# Shaping a minibinder against ketosteroid isomerase

The starting design is a 92-residue minibinder that rests its second and third helices against a bacterial ketosteroid isomerase. All structures and binding effects described here come from computation, and none has been measured in a lab.

Target sequence: MPIREDQVRNIFAALSSGQPEKFFEHVADNVNWLVLGTHPLAGEYKSKREFREATFAKLTPLFPNGLRLYTREVLVAGDRAAVELYANATAKSGLRFNNEYCWICRFAAGRIVDVRAYLDSALVQKLIDSSNQ

Starting binder: RFNRNLSNRQQRQQAQQALQEAMRRIRELARQARRAGGVSPNGATQEDFPAAYQMIAEAEQKLEESGDDVAELIESAIATLEIVYDFFFPND

Predicted starting complex, target first:
């Protein structure tokens, strides 16, 4: 069944409102999540747990006021959506983390089953370098 | 729909029964699609039925294997049911 833009926006609204657990209810346990780039968080993660441990769990402590992802644009085609997201937060190191993303998501039975995540690799590298100081 | 005044054991049984009922309804929808020339009444595609079967089976298994954190697993099963019903039976 084709995914609708309003369905995608409703799912991603949980990330904008600081409710990541609600967002992850819409992610399959065995999701394949490819984080692109050469930065330290890049990799292919083969479950929801693996992805969250490798990314959200490592990033969350760096943002005392929270890290939210806001939706810029959603383009839908069949069972896929391209979701443009951005962050607008300040890390505890003082680094302004205004990162930009495009996640290519595939859906089945109302859940995300595959993600290919494009993002600003340089800013992620900067974030990691600044937190190691 | 879900009676949250029940004990955790009774709520677990209610969630298990609802997952079984969702599975039966989705399998019936798949049979109707086959009789109608392969088109589901709700527009579900070939990948949606196996994904739903897996989703429900995972929730059932977690409830059967659970120990101390039954309340969290009951809420997870309810979220699974909401996603499945919104997708396959939006008019319920």
């Amino acid at each position: 069944m084709p995914i609708r833009e309003d369905q995608v926006r409703n799912i991603f609204a949980a990330l904008s409102s600081g409710q990541p657990e609600k967002f992850f209810e819409h992610v399959a346990d065995n999701v394949n999540w490819l984080v692109l780039g050469t930065h330290p968080l890049a990799g292919e993660y083969k479950s929801k747990r693996e992805f969250r441990e490798a990314t959200f769990a490592k990033l969350t402590p760096l943002f005392p006021n929270g890290l939210r992802l806001y939706t810029r644009e959603v383009l839908v085609a069949g069972d896929r959506a391209a979701v443009e997201l951005y962050a607008n937060a300040t890390a505890k190191s003082g680094l302004r983390f205004n990162n930009e993303y495009c996640w290519i998501c595939r859906f089945a039975a109302g859940r995300i089953v595959d993600v290919r995540a494009y993002l600003d690799s340089a800013l992620v590298q900067k974030l990691i370098d600044s937190s190691n100081q | 729909r879900f009676n949250r005044n029940l004990s955790n054991r009774q709520q677990r049984q209610q969630a298990q029964q609802a997952l079984q009922e969702a599975m039966r309804r989705i399998r019936e929808l798949a049979r109707q699609a086959r009789r109608a020339g392969g088109v589901s009444p709700n527009g579900a595609t070939q990948e949606d039925f196996p994904a739903a079967y897996q989703m429900i089976a995972e929730a059932e298994q977690k409830l059967e294997e659970s120990g101390d954190d039954v309340a969290e697993l009951i809420e997870s099963a309810i979220a699974t049911l909401e996603i499945v019903y919104d997708f396959f039976f939006p008019n319920d």

The binder sits over the target's Ala109–Gly110 loop and the nearby N-terminal Met1. Along helix 2, its Glu47, Glu58 and Lys62 form salt bridges with the target's Arg106, Arg111 and Asp29, respectively. Between them, the binder's Ala51 and Met55 rest against the target's Ala108 and Arg111. Helix 3 adds hydrophobic contacts through Ala79, Ile83 and Phe87.

Each mutant is built on, and compared with, the best design so far, called the reference.

## Helix 2 and the loop before it

What happens when Glu58→Lys reverses a charge on helix 2? Predicted affinity decreases. Glu58 pairs with the target's Arg111 but lies near its like-charged Asp29. Lysine pairs with Asp29 instead, giving up Arg111, and the binder's Thr45, Lys62 and Ala79 also lose their contacts. The arginine appears to be the more valuable partner.

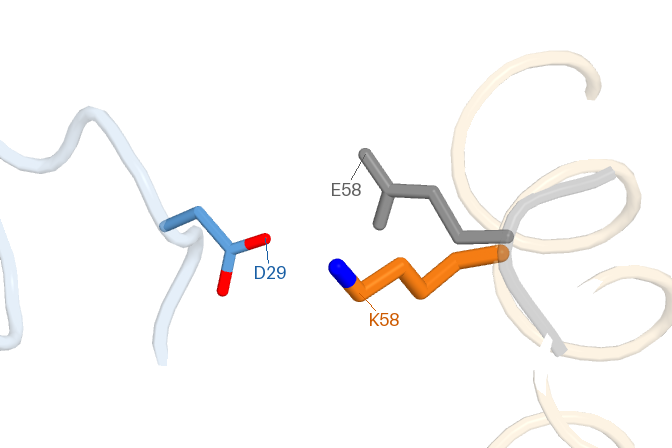
Glu58→Lys near the target's Asp29, with the old binder laid onto the new pose, the old side chain gray, the new one orange and the target blue. Throughout, dashed lines are the polar contacts of just the one model drawn; the text goes by what most predictions agree on, which may be fewer bonds.

How does Asn42→Asp fare in the preceding loop? Predicted affinity is higher, and this mutant becomes the reference. Both side chains only graze the target's Met1, so the contacts don't explain the gain. The binder's Lys62 and Ala79 let go of the target's Asp29 and Glu25, which suggests those interactions are dispensable.

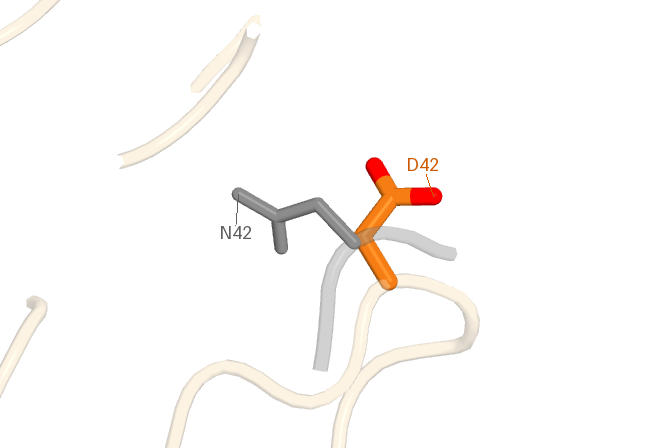
Asn42→Asp, with no target residue close enough to be drawn.

What does Ala52→Ile do on helix 2? The mutant is far less likely to bind, by the model, which can no longer place it reliably. Ala52 just brushes the target's Ala109. A branched side chain may crowd that loop or the binder's own neighboring residues.

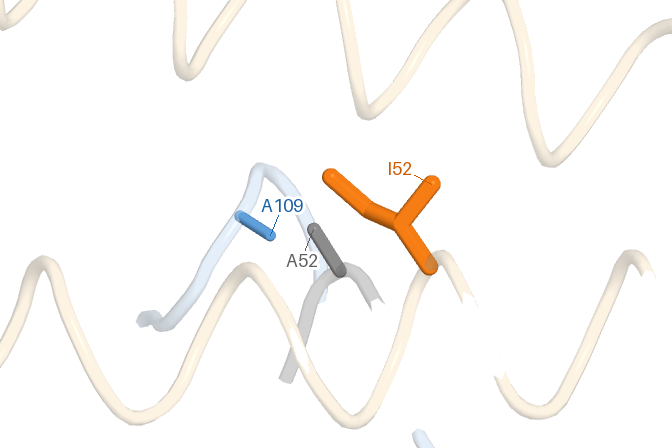
Ala52→Ile laid onto the reference pose, beside the target's Ala109.

And Glu58→Ala, which removes a charge? It is predicted to be very harmful, leaving no dependable complex. Alanine ends any repulsion from the target's Asp29, but also ends the salt bridge to its Arg111. Lysine at least had an alternative partner, which may be why it cost less.

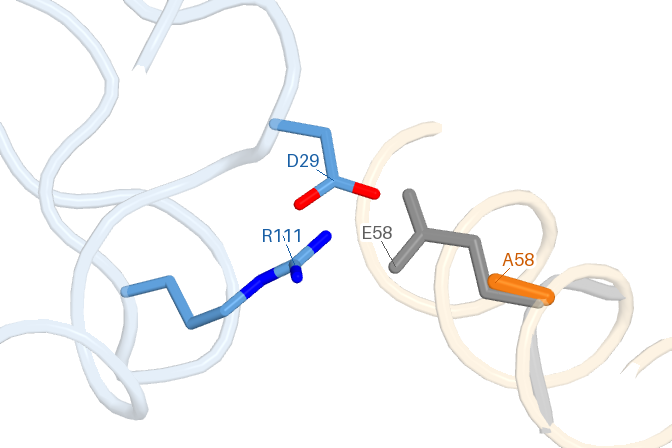
Glu58→Ala laid onto the reference pose, with the target's Asp29 and Arg111.

## The faces of helices 2 and 3

What comes of Asp42→Leu/Phe87→Gly? Predicted affinity falls sharply, and the binder's placement becomes uncertain. Asp42 hardly meets the target, whereas Phe87 covers its Met1, Ala109 and Gly110. Glycine removes that hydrophobic surface and tends to loosen helices, making it the likelier cause, though the two mutations are not separated here.

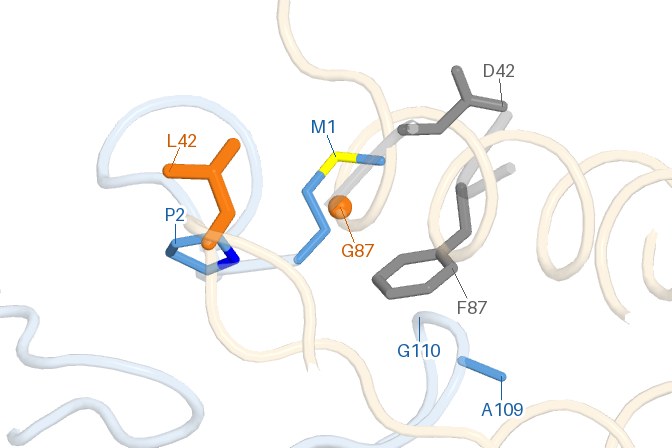
Asp42→Leu/Phe87→Gly laid onto the reference pose, with the target's Met1, Pro2, Ala109 and Gly110.

How about an aromatic ring, with Ala52→Tyr? Predicted affinity is much lower, and no convincing binding mode emerges. Alanine's light touch on the target's Ala109 has now been replaced by two differently shaped large residues with the same result. Space at this position is probably tight.

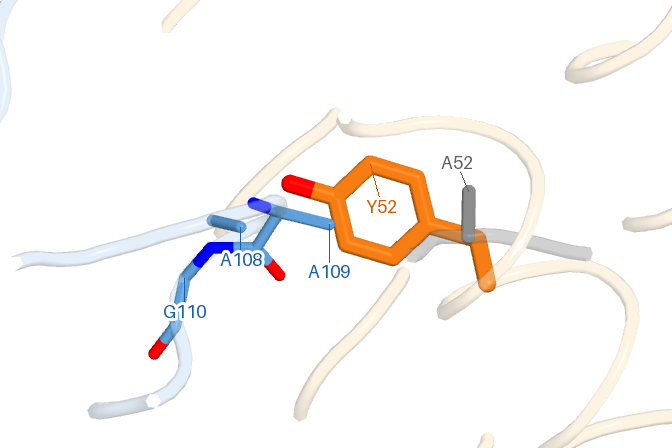
Ala52→Tyr laid onto the reference pose, near the target's Ala108, Ala109 and Gly110.

What is the effect of Met55→Ile/Val70→Asp? The pair is predicted to be helpful, and both mutations enter the reference. Ile55 lies against the target's Ala109 and Arg111 just as methionine did, while loop position 70 stays out of the interface. Elsewhere, the binder's Asp42, Phe87 and Pro90 gain contacts with the target's Met1, Ile3 and Arg4, respectively. A stiffer side chain at 55 or a more polar loop could be responsible, but neither is tested alone.

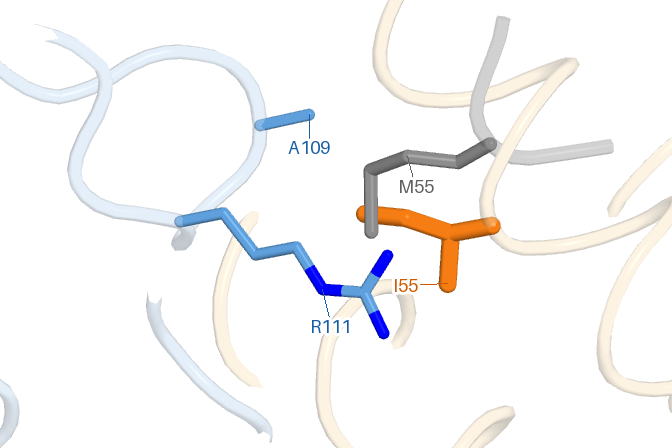
Met55→Ile beside the target's Ala109 and Arg111.

What if both helices take an amide, with Lys62→Asn/Phe87→Asn? Binding becomes far less likely, by the model, and no trustworthy pose remains. Lys62 has no lasting partner in the reference, but Phe87 reaches the target's Met1, Ile3, Ala109 and Gly110. Suspicion falls on the lost ring, since a short polar side chain is a poor match for that largely nonpolar patch.

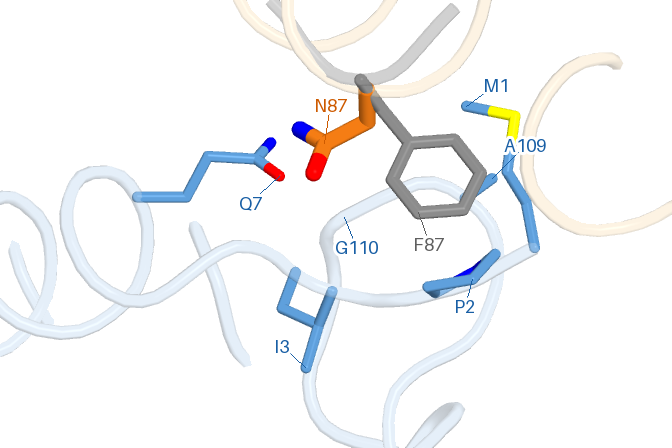
Phe87→Asn laid onto the reference pose, with the target's Met1, Pro2, Ile3, Gln7, Ala109 and Gly110.

How does the design respond to Ile56→Glu on helix 2? Predicted affinity drops steeply, with no well-defined complex. Ile56 makes no consistent contact with the target, so the interface offers no direct explanation. It may help hold the binder's helices together, a job for which a charged residue is badly suited.

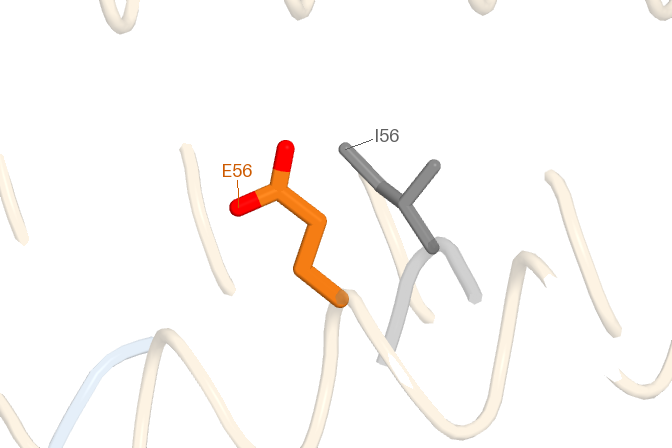
Ile56→Glu laid onto the reference pose, with no target residue near enough to show.

## The acidic positions and the binder's N-terminus

Where does Asp42→Leu/Glu58→Tyr lead? Predicted affinity is far lower, and the model cannot settle on an arrangement. In the reference, Asp42 rests on the target's Met1 and Glu58 pairs with its Arg111. Tyrosine has no negative charge to sustain that salt bridge, which fits the earlier results at 58, although Leu42 may contribute too.

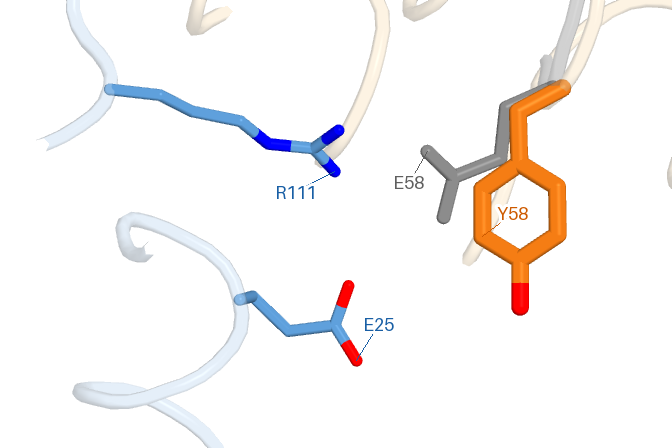
Glu58→Tyr laid onto the reference pose, near the target's Glu25 and Arg111.

What about Glu47→Val/Glu58→Asp, both on helix 2? The combination is predicted to be severely harmful, and the pose is again unresolved. Glu47 pairs with the target's Arg106 and leans on its Ala108, and valine cannot supply the charge. Asp58 keeps its charge but may be too short to reach the target's Arg111 well. Either mutation, or both, could account for the loss.

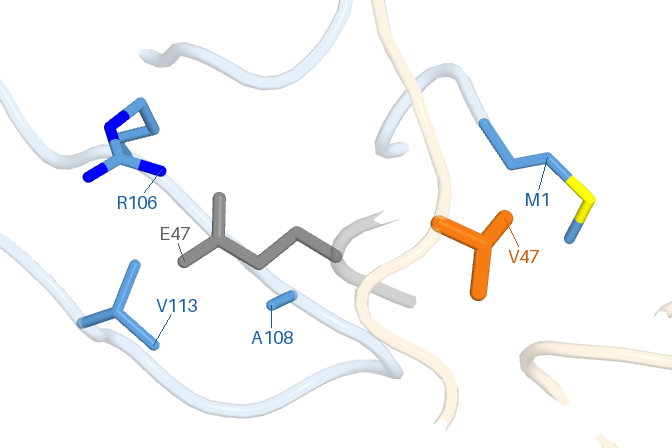
Glu47→Val laid onto the reference pose, with the target's Met1, Arg106, Ala108 and Val113.

What does Asn3→Ser do near the start of the binder? Predicted affinity is essentially unchanged, and the reference keeps Asn3. Neither residue engages the target, so this exchange of small polar side chains in a loop has little to disturb.

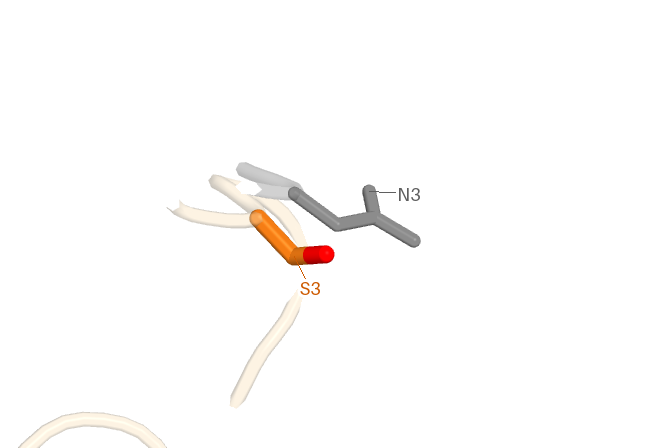
Asn3→Ser, with no target residue within drawing range.

## The end of helix 3 and its surroundings

How does Phe88→Met play out at the end of helix 3? Predicted affinity increases, making this the new reference. Phe88 contacts the target's Ala109, while methionine reaches both Ala109 and Met1. The binder's Phe87 trades the target's Met1 for its Gln7 and Ile11, and the binder's Asp48 settles against Met1. The binder's Ile83 and Pro90 lose touch with the target's Arg111 and Arg4. A flexible hydrophobic chain seems to let the neighboring residues fit better overall.

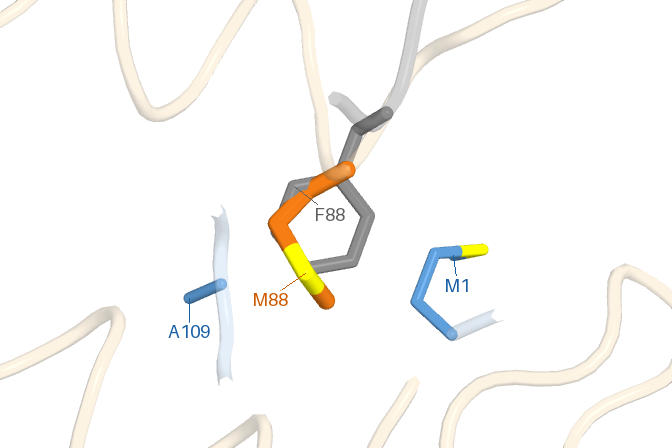
Phe88→Met beside the target's Met1 and Ala109.

What follows from Asp86→Gln on the same helix? It is predicted to be harmless but brings no clear gain, so Asp86 stays. Both versions hydrogen-bond to the target's Gln7 through the binder's backbone, which likely explains why the side chain matters little.

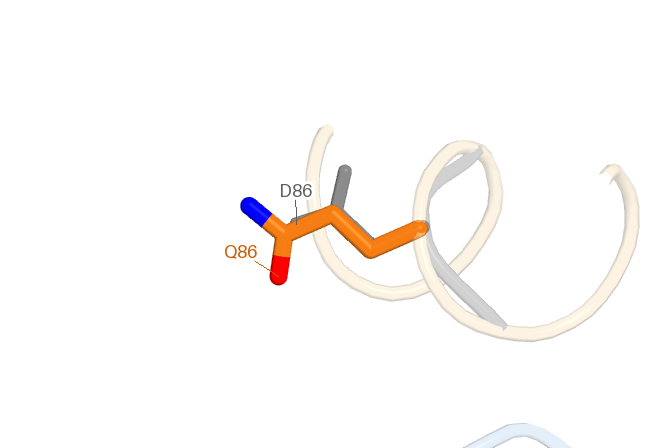
Asp86→Gln, with no target residue close enough to appear.

And Ala44→Thr, in the loop before helix 2? The mutant is less likely to bind, by the model. Alanine only skims the target's Met1, and threonine makes fuller contact, but the binder's Met88 loses its own hold on Met1. The two may compete for that residue, so the added contact comes at a price.

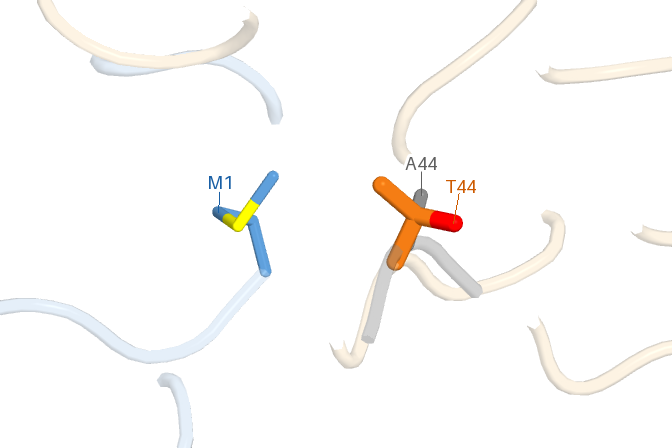
Ala44→Thr beside the target's Met1.

What does Phe87→Gln do on its own? Predicted affinity decreases dramatically, and the model finds no reliable way to dock the binder. Phe87 spans the target's Gln7, Ile11, Ala109 and Gly110, and polar glutamine presumably cannot replace its broad hydrophobic face. This single mutation shows that replacing the ring can be enough for a large predicted loss, supporting the reading of the earlier pairs.

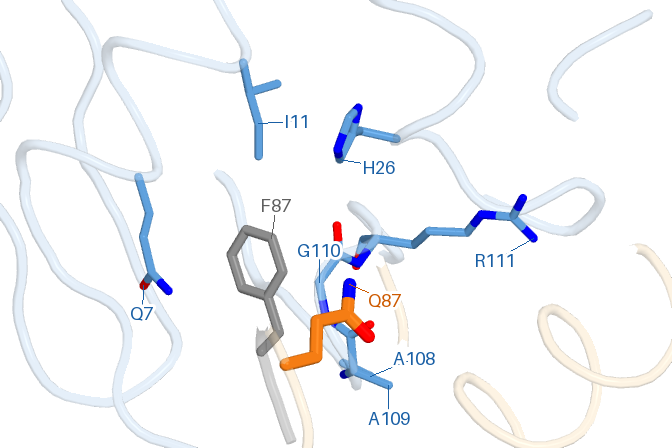
Phe87→Gln laid onto the reference pose, among the target's Gln7, Ile11, His26 and Ala108 through Arg111.

How does Ala51→Gln/Met88→Ala turn out? Predicted affinity is much lower, although a complex still forms in the model. Gln51 keeps alanine's contact with the target's Ala108 and adds Ala109, but Ala88 reaches neither Met1 nor Ala109. The binder's Phe87 moves from the target's Gln7 and Ile11 back to Met1, and the binder's Asp86 loses its hydrogen bond. Crowding at 51 and a gap at 88 are both plausible causes.

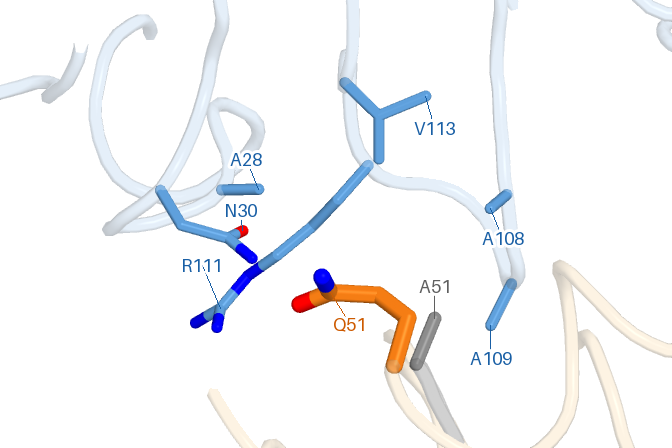
Ala51→Gln with the target's Ala28, Asn30, Ala108, Ala109, Arg111 and Val113.

## What this target wants from a binder

The best design carries Asn42→Asp/Met55→Ile/Val70→Asp/Phe88→Met. Its predicted affinity is far higher than that of the start, and its interface is modelled with confidence.

Final binder: RFNRNLSNRQQRQQAQQALQEAMRRIRELARQARRAGGVSPDGATQEDFPAAYQIIAEAEQKLEESGDDDAELIESAIATLEIVYDFMFPND

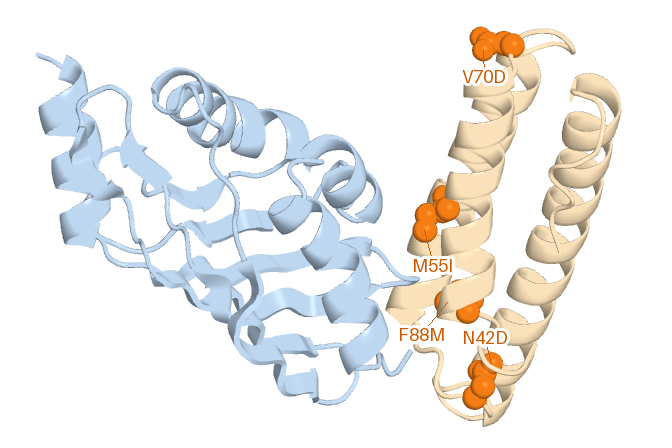
The final complex, with the target pale blue, the binder pale orange and the side chains that differ from the start as orange spheres.

The predictions favor hydrophobic cover around the target's Ala109–Gly110 loop. The binder's Phe87 is central, extending to the target's Gln7 and Ile11, and flexible Met88 links the target's Ala109 and Met1. The binder's Ile55 and Ile83 complete the patch. Hydrogen bonds from the binder's Gly43 and Asp48 hold the backbone of the target's Met1, with Asp48 also reaching that of Ala109.

Beside this patch, the model prefers glutamates at binder positions 58 and 47, facing the target's Arg111 and Arg106. The evidence is direct for 58, whereas 47 changes only in a pair. Asp42 is also favored, for reasons the contacts leave unclear, while positions 3 and 86 tolerate the polar swaps tried.

The predictions argue against losing the ring at binder position 87, removing or reversing the charge at 58, and putting a charge in place of Ile56. They also favor keeping alanine at 44 and 52, and more tentatively at 51, where added bulk seems to unsettle the fit.